The target is a MarR family transcriptional regulator from Dyadobacter.

Target sequence: MKKDSILTVFFSAIEKDQRLGISHIGLCVTLICLWEKQGFKGPVDAFGKEIMRLSRIASTATYQKLLRQLVQYGYIRYLPSYYKGKASKIFLYLKPSEERGD

Starting binder: MDKKKLLREFAEAARGFAERFDESIEAKDTEKSARVLRKFMQFTQVSINLMEGLIDPDDEESKKAIEEYVEKAKKGNEKRKKLLEKIKNA

The two are predicted to dock like this:
């Protein structure tokens, strides 16, 4: 392929990252797919329940934990909505943070 | 969401995993082989879960394509699981 898809770029980034489990990968792939649906414009702007359904995350507590971890690991930036009925905004980075000299 | 495009992207990513795995076998790097195989299996399971959630029962062509992908992906992961067990036990 002359240029790599975002999923291929994401896979290259996660291959070495032992901090990521299947739930992190599922959440990231879901966010990438939603972002592609938006034409890769702006942050992912979707309700948490839709993201949870697509990524098969059953509990809000688990979803919030995974989001915090992805922020910590450098894969996303998260702007929470404090108002009921408003979607959260999630910005994706194409490559992980390299805080540990990887 | 364009389901055919997603299936193509998942297939392309799978080829990348397979290439990384082949490279690790050629290099005789057992630690990398196990790591690549685990990530390959995790990615594949994620793709199965996502595509199953996108099945539209009213779109038979799309449904058939997803089901074919899912069956092949599951069989691939069963083979990878056995291979990973052999690598870990060797």
């Amino acid at each position: 392929m002359k240029k790599d898809s975002i999923l291929t770029v994401f896979f290259s980034a996660i291959e070495k990252d032992q901090r990521l489990g299947i739930s992190h990968i599922g959440l990231c792939v879901t966010l990438i797919c939603l972002w592609e649906k938006q034409g890769f414009k702006g942050p992912v702007d979707a309700f948490g329940k839709e993201i949870m359904r697509l990524s098969r995350i059953a509990s809000t507590a688990t979803y919030q934990k995974l989001l915090r971890q992805l922020v910590q690991y450098g894969y996303i930036r998260y702007l929470p909505s404090y108002y009921k009925g408003k979607a959260s905004k999630i910005f994706l980075y194409l490559k992980p943070s390299e805080e540990r000299g990887d | 969401m364009d389901k055919k495009k997603l299936l193509r992207e998942f297939a392309e990513a799978a080829r990348g995993f397979a290439e990384r795995f082949d490279e690790s076998i050629e290099a005789k790097d057992t630690e990398k082989s196990a790591r690549v195989l685990r990530k390959f299996m995790q990615f594949t399971q994620v793709s199965i879960n996502l595509m199953e959630g996108l099945i539209d029962p009213d779109d038979e062509e799309s449904k058939k394509a997803i089901e074919e992908y899912v069956e092949k992906a599951k069989k691939g992961n069963e083979k990878r699981k056995k291979l990973l067990e052999k690598i870990k036990n060797a």

All structures and outcomes here were computed, and none was measured.

The first candidate combined K to R at position 5 with G to F at position 16, both in the binder's first helix. K5 had formed a salt bridge with target E36, while G16 only grazed target F11. The pair ranked higher and became the current lead. R5 kept the bridge, and F16 lay against target F11 and S12. Filling that space with a ring plausibly helped, though neither substitution was tested alone.

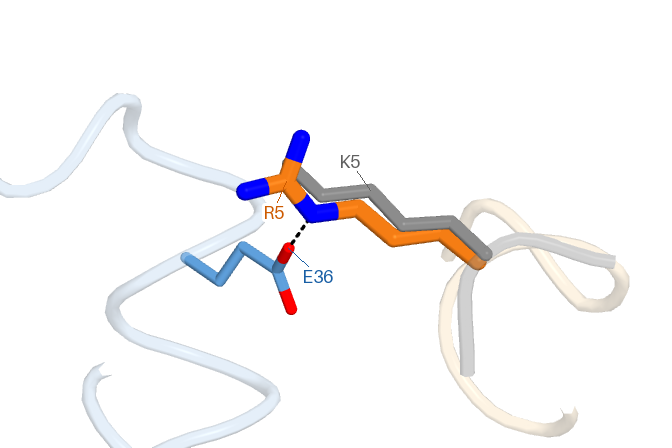
K to R at position 5 beside target E36, with the old side chain gray, the new one orange and target residues blue. Each close-up shows one of several predicted models, with close polar atoms joined by dashes; a bond that most other predictions lack is treated as absent in the text.

In the second helix, N to T at position 49 came with E to W at position 52. N49 had made a backbone hydrogen bond to target R56, and E52 a salt bridge to it. This candidate ranked lower. T49 still touched R56, but both polar links were gone, which may explain the drop.

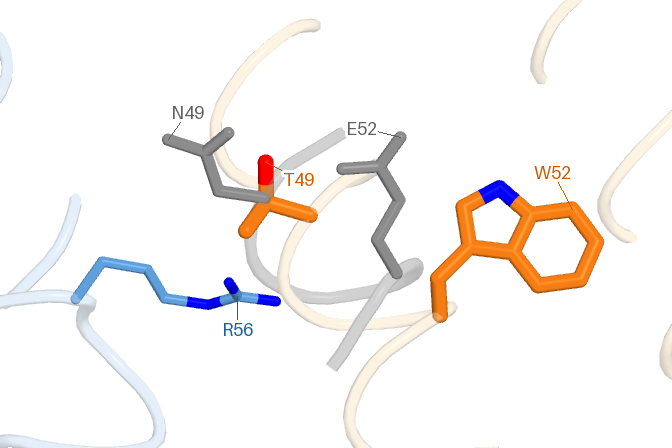
N to T at position 49 and E to W at position 52, with target R56.

Next came K to I at position 39, where the lysine had hydrogen-bonded to the backbone of target I14, D17 and L20. The substitution was expected to hurt. I39 rested against target F11, I14, E15 and I25, but the binder shifted and its R5 lost the bridge to E36. Nonpolar contact apparently could not replace an amine that donates hydrogen bonds to backbone carbonyls.

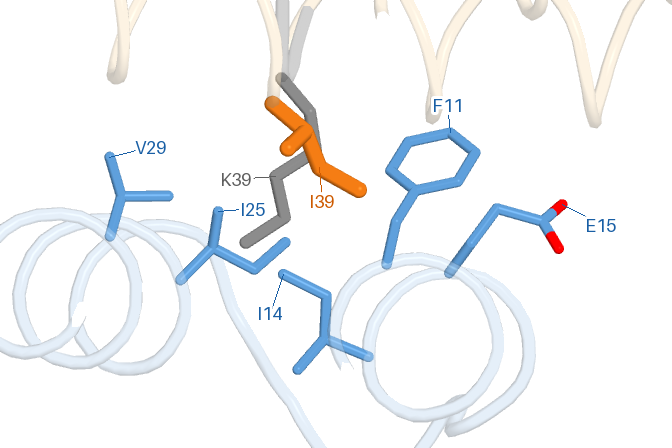
K to I at position 39, with the old binder laid onto the new pose, near target F11, I14, E15 and I25.

L to F at position 6 enlarged a first-helix residue that sat against target C33. It ranked below the current lead. F6 still met C33, but contacts with target F11, I22 and V29 were lost elsewhere, suggesting that the ring disturbed the fit.

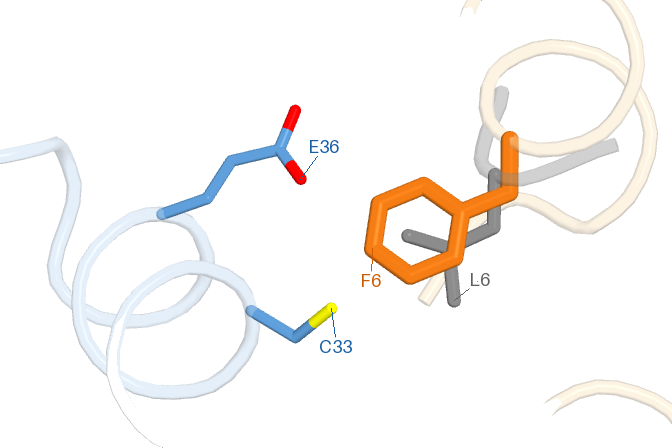
L to F at position 6, beside target C33 and E36.

K to F at position 32 changed a second-helix residue that hardly reached target E15. This was expected to hurt. The ring made no better contact, and removing a positive charge near a glutamate may have been the cost.

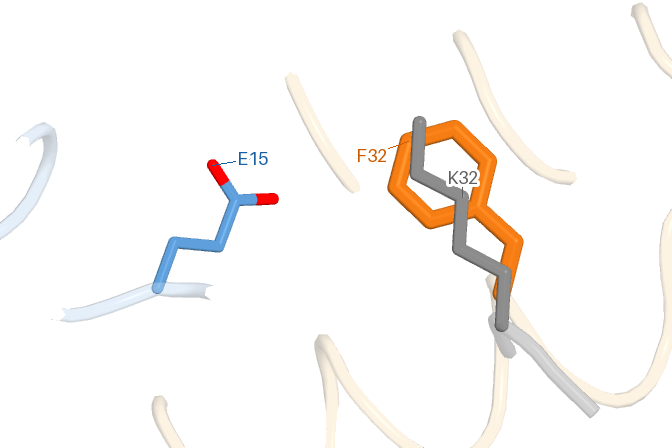
K to F at position 32, with target E15.

Another candidate paired R to E at position 5 with G to K at position 53. R5 had bridged to target E36, and G53 had made a backbone hydrogen bond to target R53. The result ranked lower. K53 touched target L54, but E5 now sat near E36 and K53 near target R56, so repulsion between like charges could have contributed at either site.

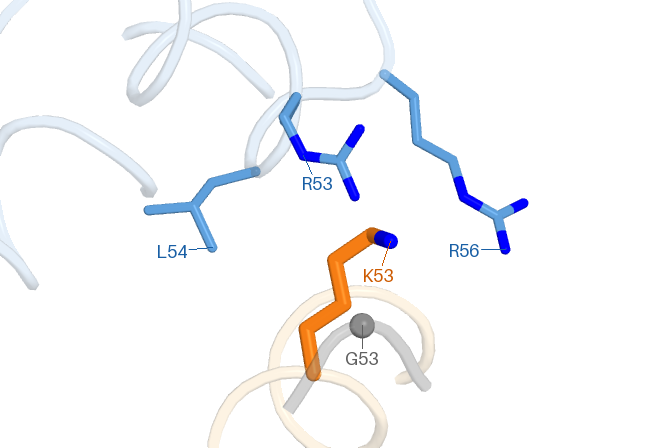
G to K at position 53, near target R53, L54 and R56.

E to I at position 9 replaced a glutamate that lay against target L7 and close to the acidic E36. It was expected to help and became the current lead. I9 kept the L7 contact, and binder R8 gained a salt bridge to E36. The likely benefit was removing a repulsive charge while giving the leucine a nonpolar neighbor.

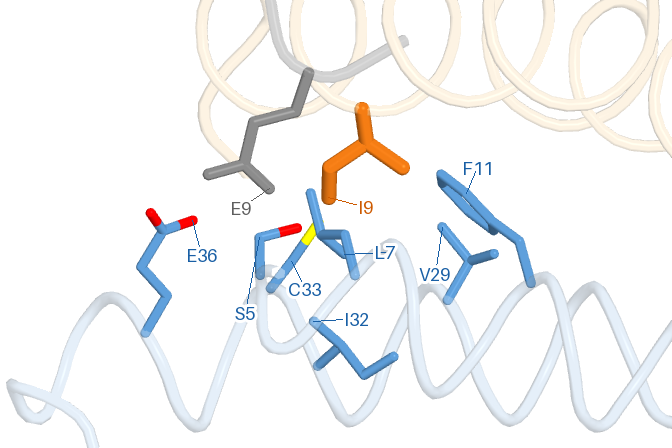
E to I at position 9, with target residues including L7, V29 and E36.

K to D at position 39 was then tried with L to K at position 50. K39 had bonded to the target backbone at D17 and L20, and L50 had rested on target V29 and S55. This candidate ranked far lower, and no reliable binding position emerged. Aspartate cannot donate the lysine's hydrogen bonds, and K50 put a charge where a nonpolar contact had been, so either could have been responsible.

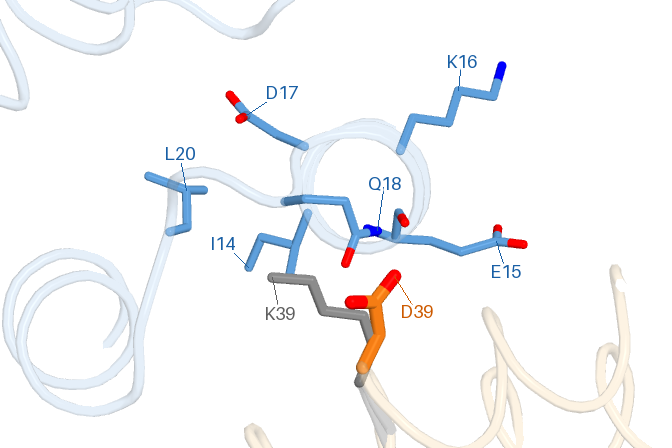
K to D at position 39, with the variant laid onto the earlier pose, near target E15, D17 and L20.

A to L at position 34 altered a second-helix residue with no consistent target contact. It ranked higher and was carried forward as the current lead. L34 made no lasting contact either, although neighboring binder R35 gained a salt bridge to target E15. The effect was presumably indirect, and the contacts did not establish its cause.

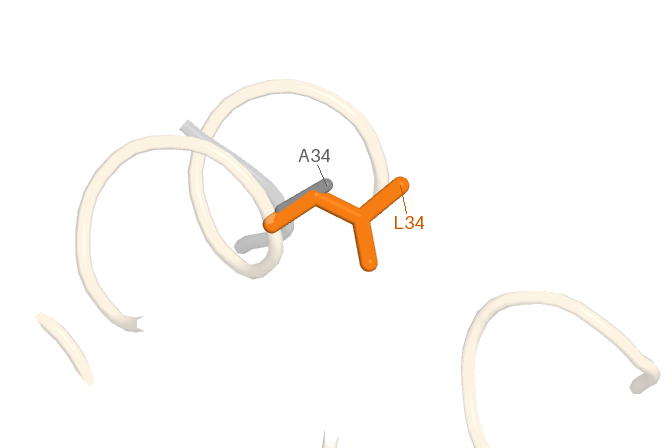
A to L at position 34, with no target residue close enough to draw.

At position 42, Q to V shortened a side chain that had touched target I22 and I25. Valine was expected to hurt. It reached only I22, though a polar side chain shortened at this position might show whether reach was really the issue.

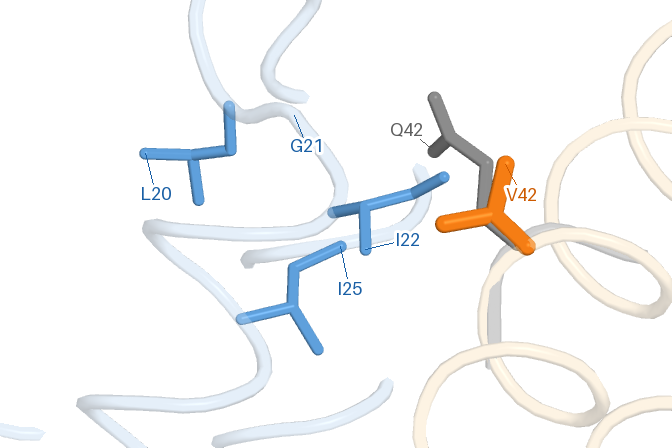
Q to V at position 42, beside target I22 and I25.

M to T at position 1 changed the binder's N-terminal residue, which had lain on target T30, C33 and L54. The ranking stayed about the same, so the current lead was kept. T1 lost those contacts, but new ones, including a salt bridge from binder D2 to target K37, may have compensated.

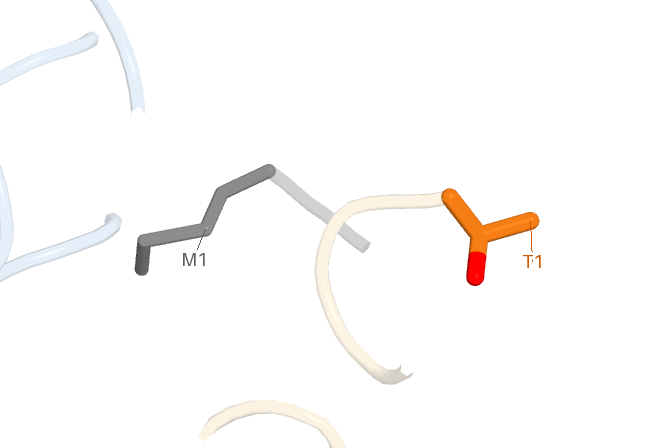
M to T at position 1, with the old binder laid onto the new pose and no target residue close enough to draw.

K to L at position 39 again replaced the lysine that touched target I14 and E15 and bonded to the D17 and L20 backbone. It ranked lower. Leucine kept only the E15 contact, which again pointed to the importance of the amine.

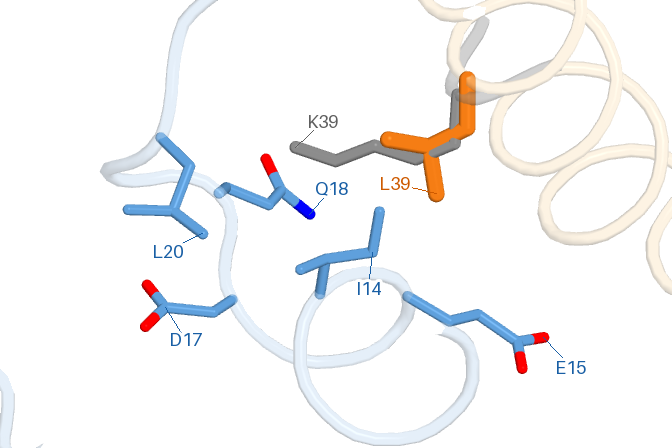
K to L at position 39, near target I14, E15, D17 and L20.

F to W at position 43 enlarged a ring seated among target F10, F11, I14 and I25. This was expected to hurt badly. W43 reached target V29 but lost F10, and binder R35 lost its bridge to E15. The hydrophobic patch probably could not seat the larger ring as well.

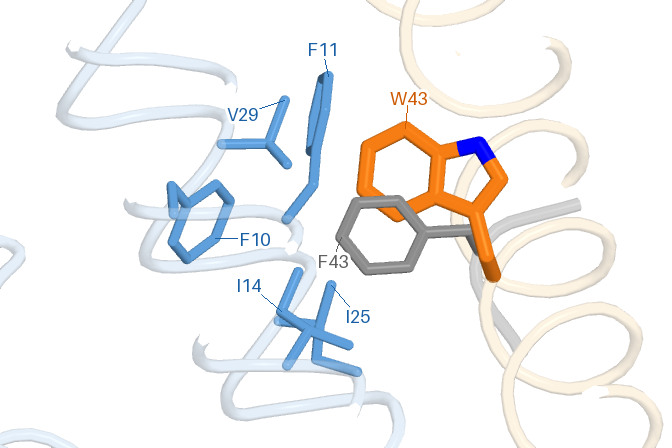
F to W at position 43, among target F10, F11, I14, I25 and V29.

I to M at position 9 was combined with E to A at position 52. I9 had touched target L7, while E52 by now only brushed target R56. Together they ranked lower. M9 added contact with target V29, and A52 remained marginal. Methionine's flexibility or the loss of negative charge near R56 could have been the reason.

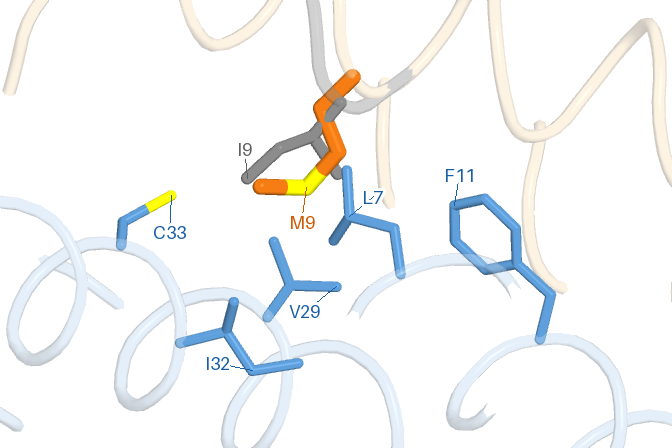
I to M at position 9, with target residues including L7 and V29.

V to I at position 46 came with E to L at position 52. V46 had fitted against target I22, I25 and G26, with E52 at the fringe of R56. The pair was expected to hurt. I46 lost the G26 contact and L52 gained nothing, so both a poorer fit and the missing charge were possible causes.

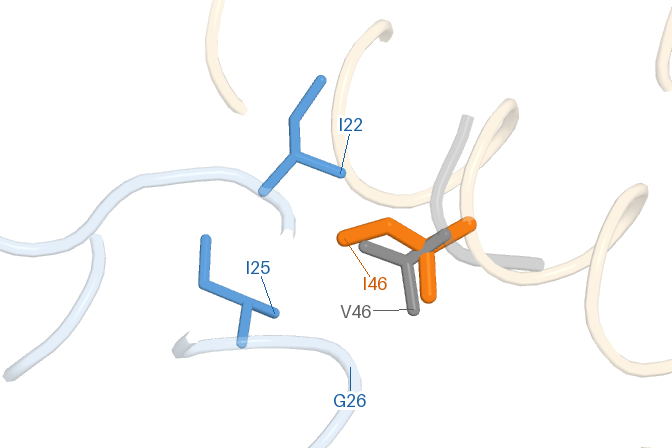
V to I at position 46, beside target I22, I25 and G26.

L to Q at position 50 put a polar side chain where leucine had met target V29 and S55. It was expected to make little difference and was not kept. Q50 hydrogen-bonded to target T30 and the G26 backbone, apparently an even trade for the lost packing.

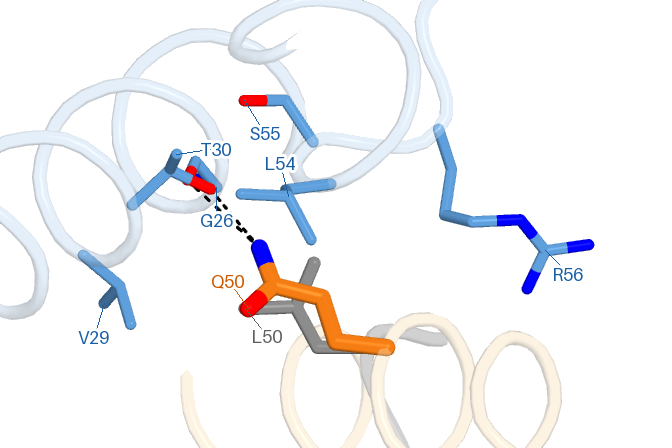
L to Q at position 50, with target residues including G26, V29, T30 and S55.

Q to N at position 42 trimmed the amide side chain that touched target I22 and I25. It ranked about level with the current lead, which stayed. Like valine, asparagine reached only I22, so losing I25 did not by itself explain valine's result. Polarity or the lack of beta branching may have mattered more.

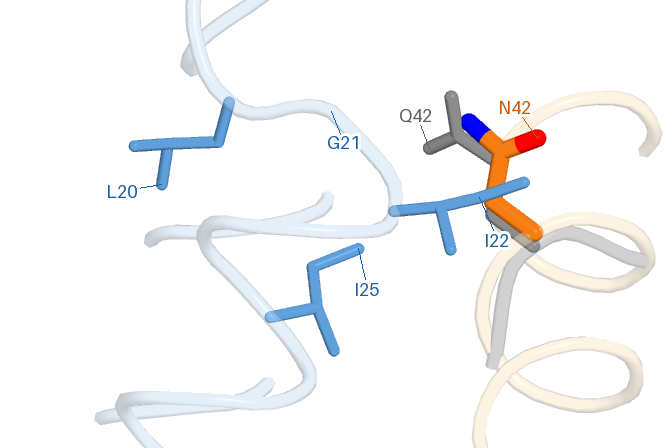
Q to N at position 42, beside target I22 and I25.

E to W at position 52 was then tried alone, replacing the glutamate at the edge of target R56. It ranked lower. W52 scarcely touched R56, and binder R35 lost its bridge to E15. Every candidate that removed E52 had ranked lower, consistent with a useful attraction to R56 even without close contact.

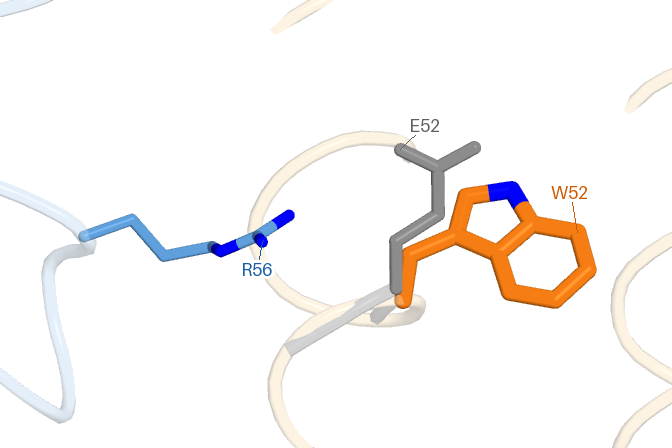
E to W at position 52, with target R56.

The best design overall carried K to R at position 5, E to I at position 9, G to F at position 16 and A to L at position 34. It ranked far higher than the start, with a confidently predicted interface.

Final binder: MDKKRLLRIFAEAARFFAERFDESIEAKDTEKSLRVLRKFMQFTQVSINLMEGLIDPDDEESKKAIEEYVEKAKKGNEKRKKLLEKIKNA

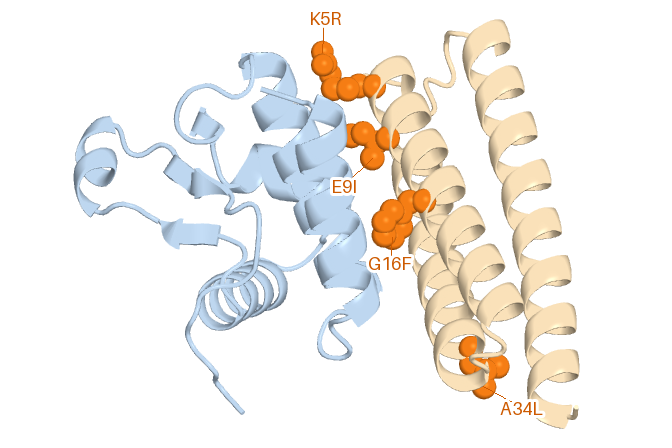
The final complex, with the target pale blue, the binder pale orange and side chains that differ from the start as orange spheres.

For this target, the predictions favored a nonpolar center bordered by well-matched polar groups. Binder F43 filled the patch formed by target F10, F11, I14 and I25, with V46 beside it on I22, I25 and G26. Binder K39 supplied hydrogen bonds to the target backbone at D17 and L20, and no replacement tried matched it. Along the first helix, the preferred design had L6 on target C33, I9 on L7, F16 over F11, and positive residues at positions 5 and 8 facing E36. It also kept E52 near target R56 and gained from L34, apparently indirectly.

Positions 1, 42 and 50 had some latitude, accepting threonine, asparagine and glutamine respectively. The predictions argued against larger rings at positions 6 and 43, acidic residues near target E36, valine at position 42, and hydrophobic replacements for binder K32, K39 or E52.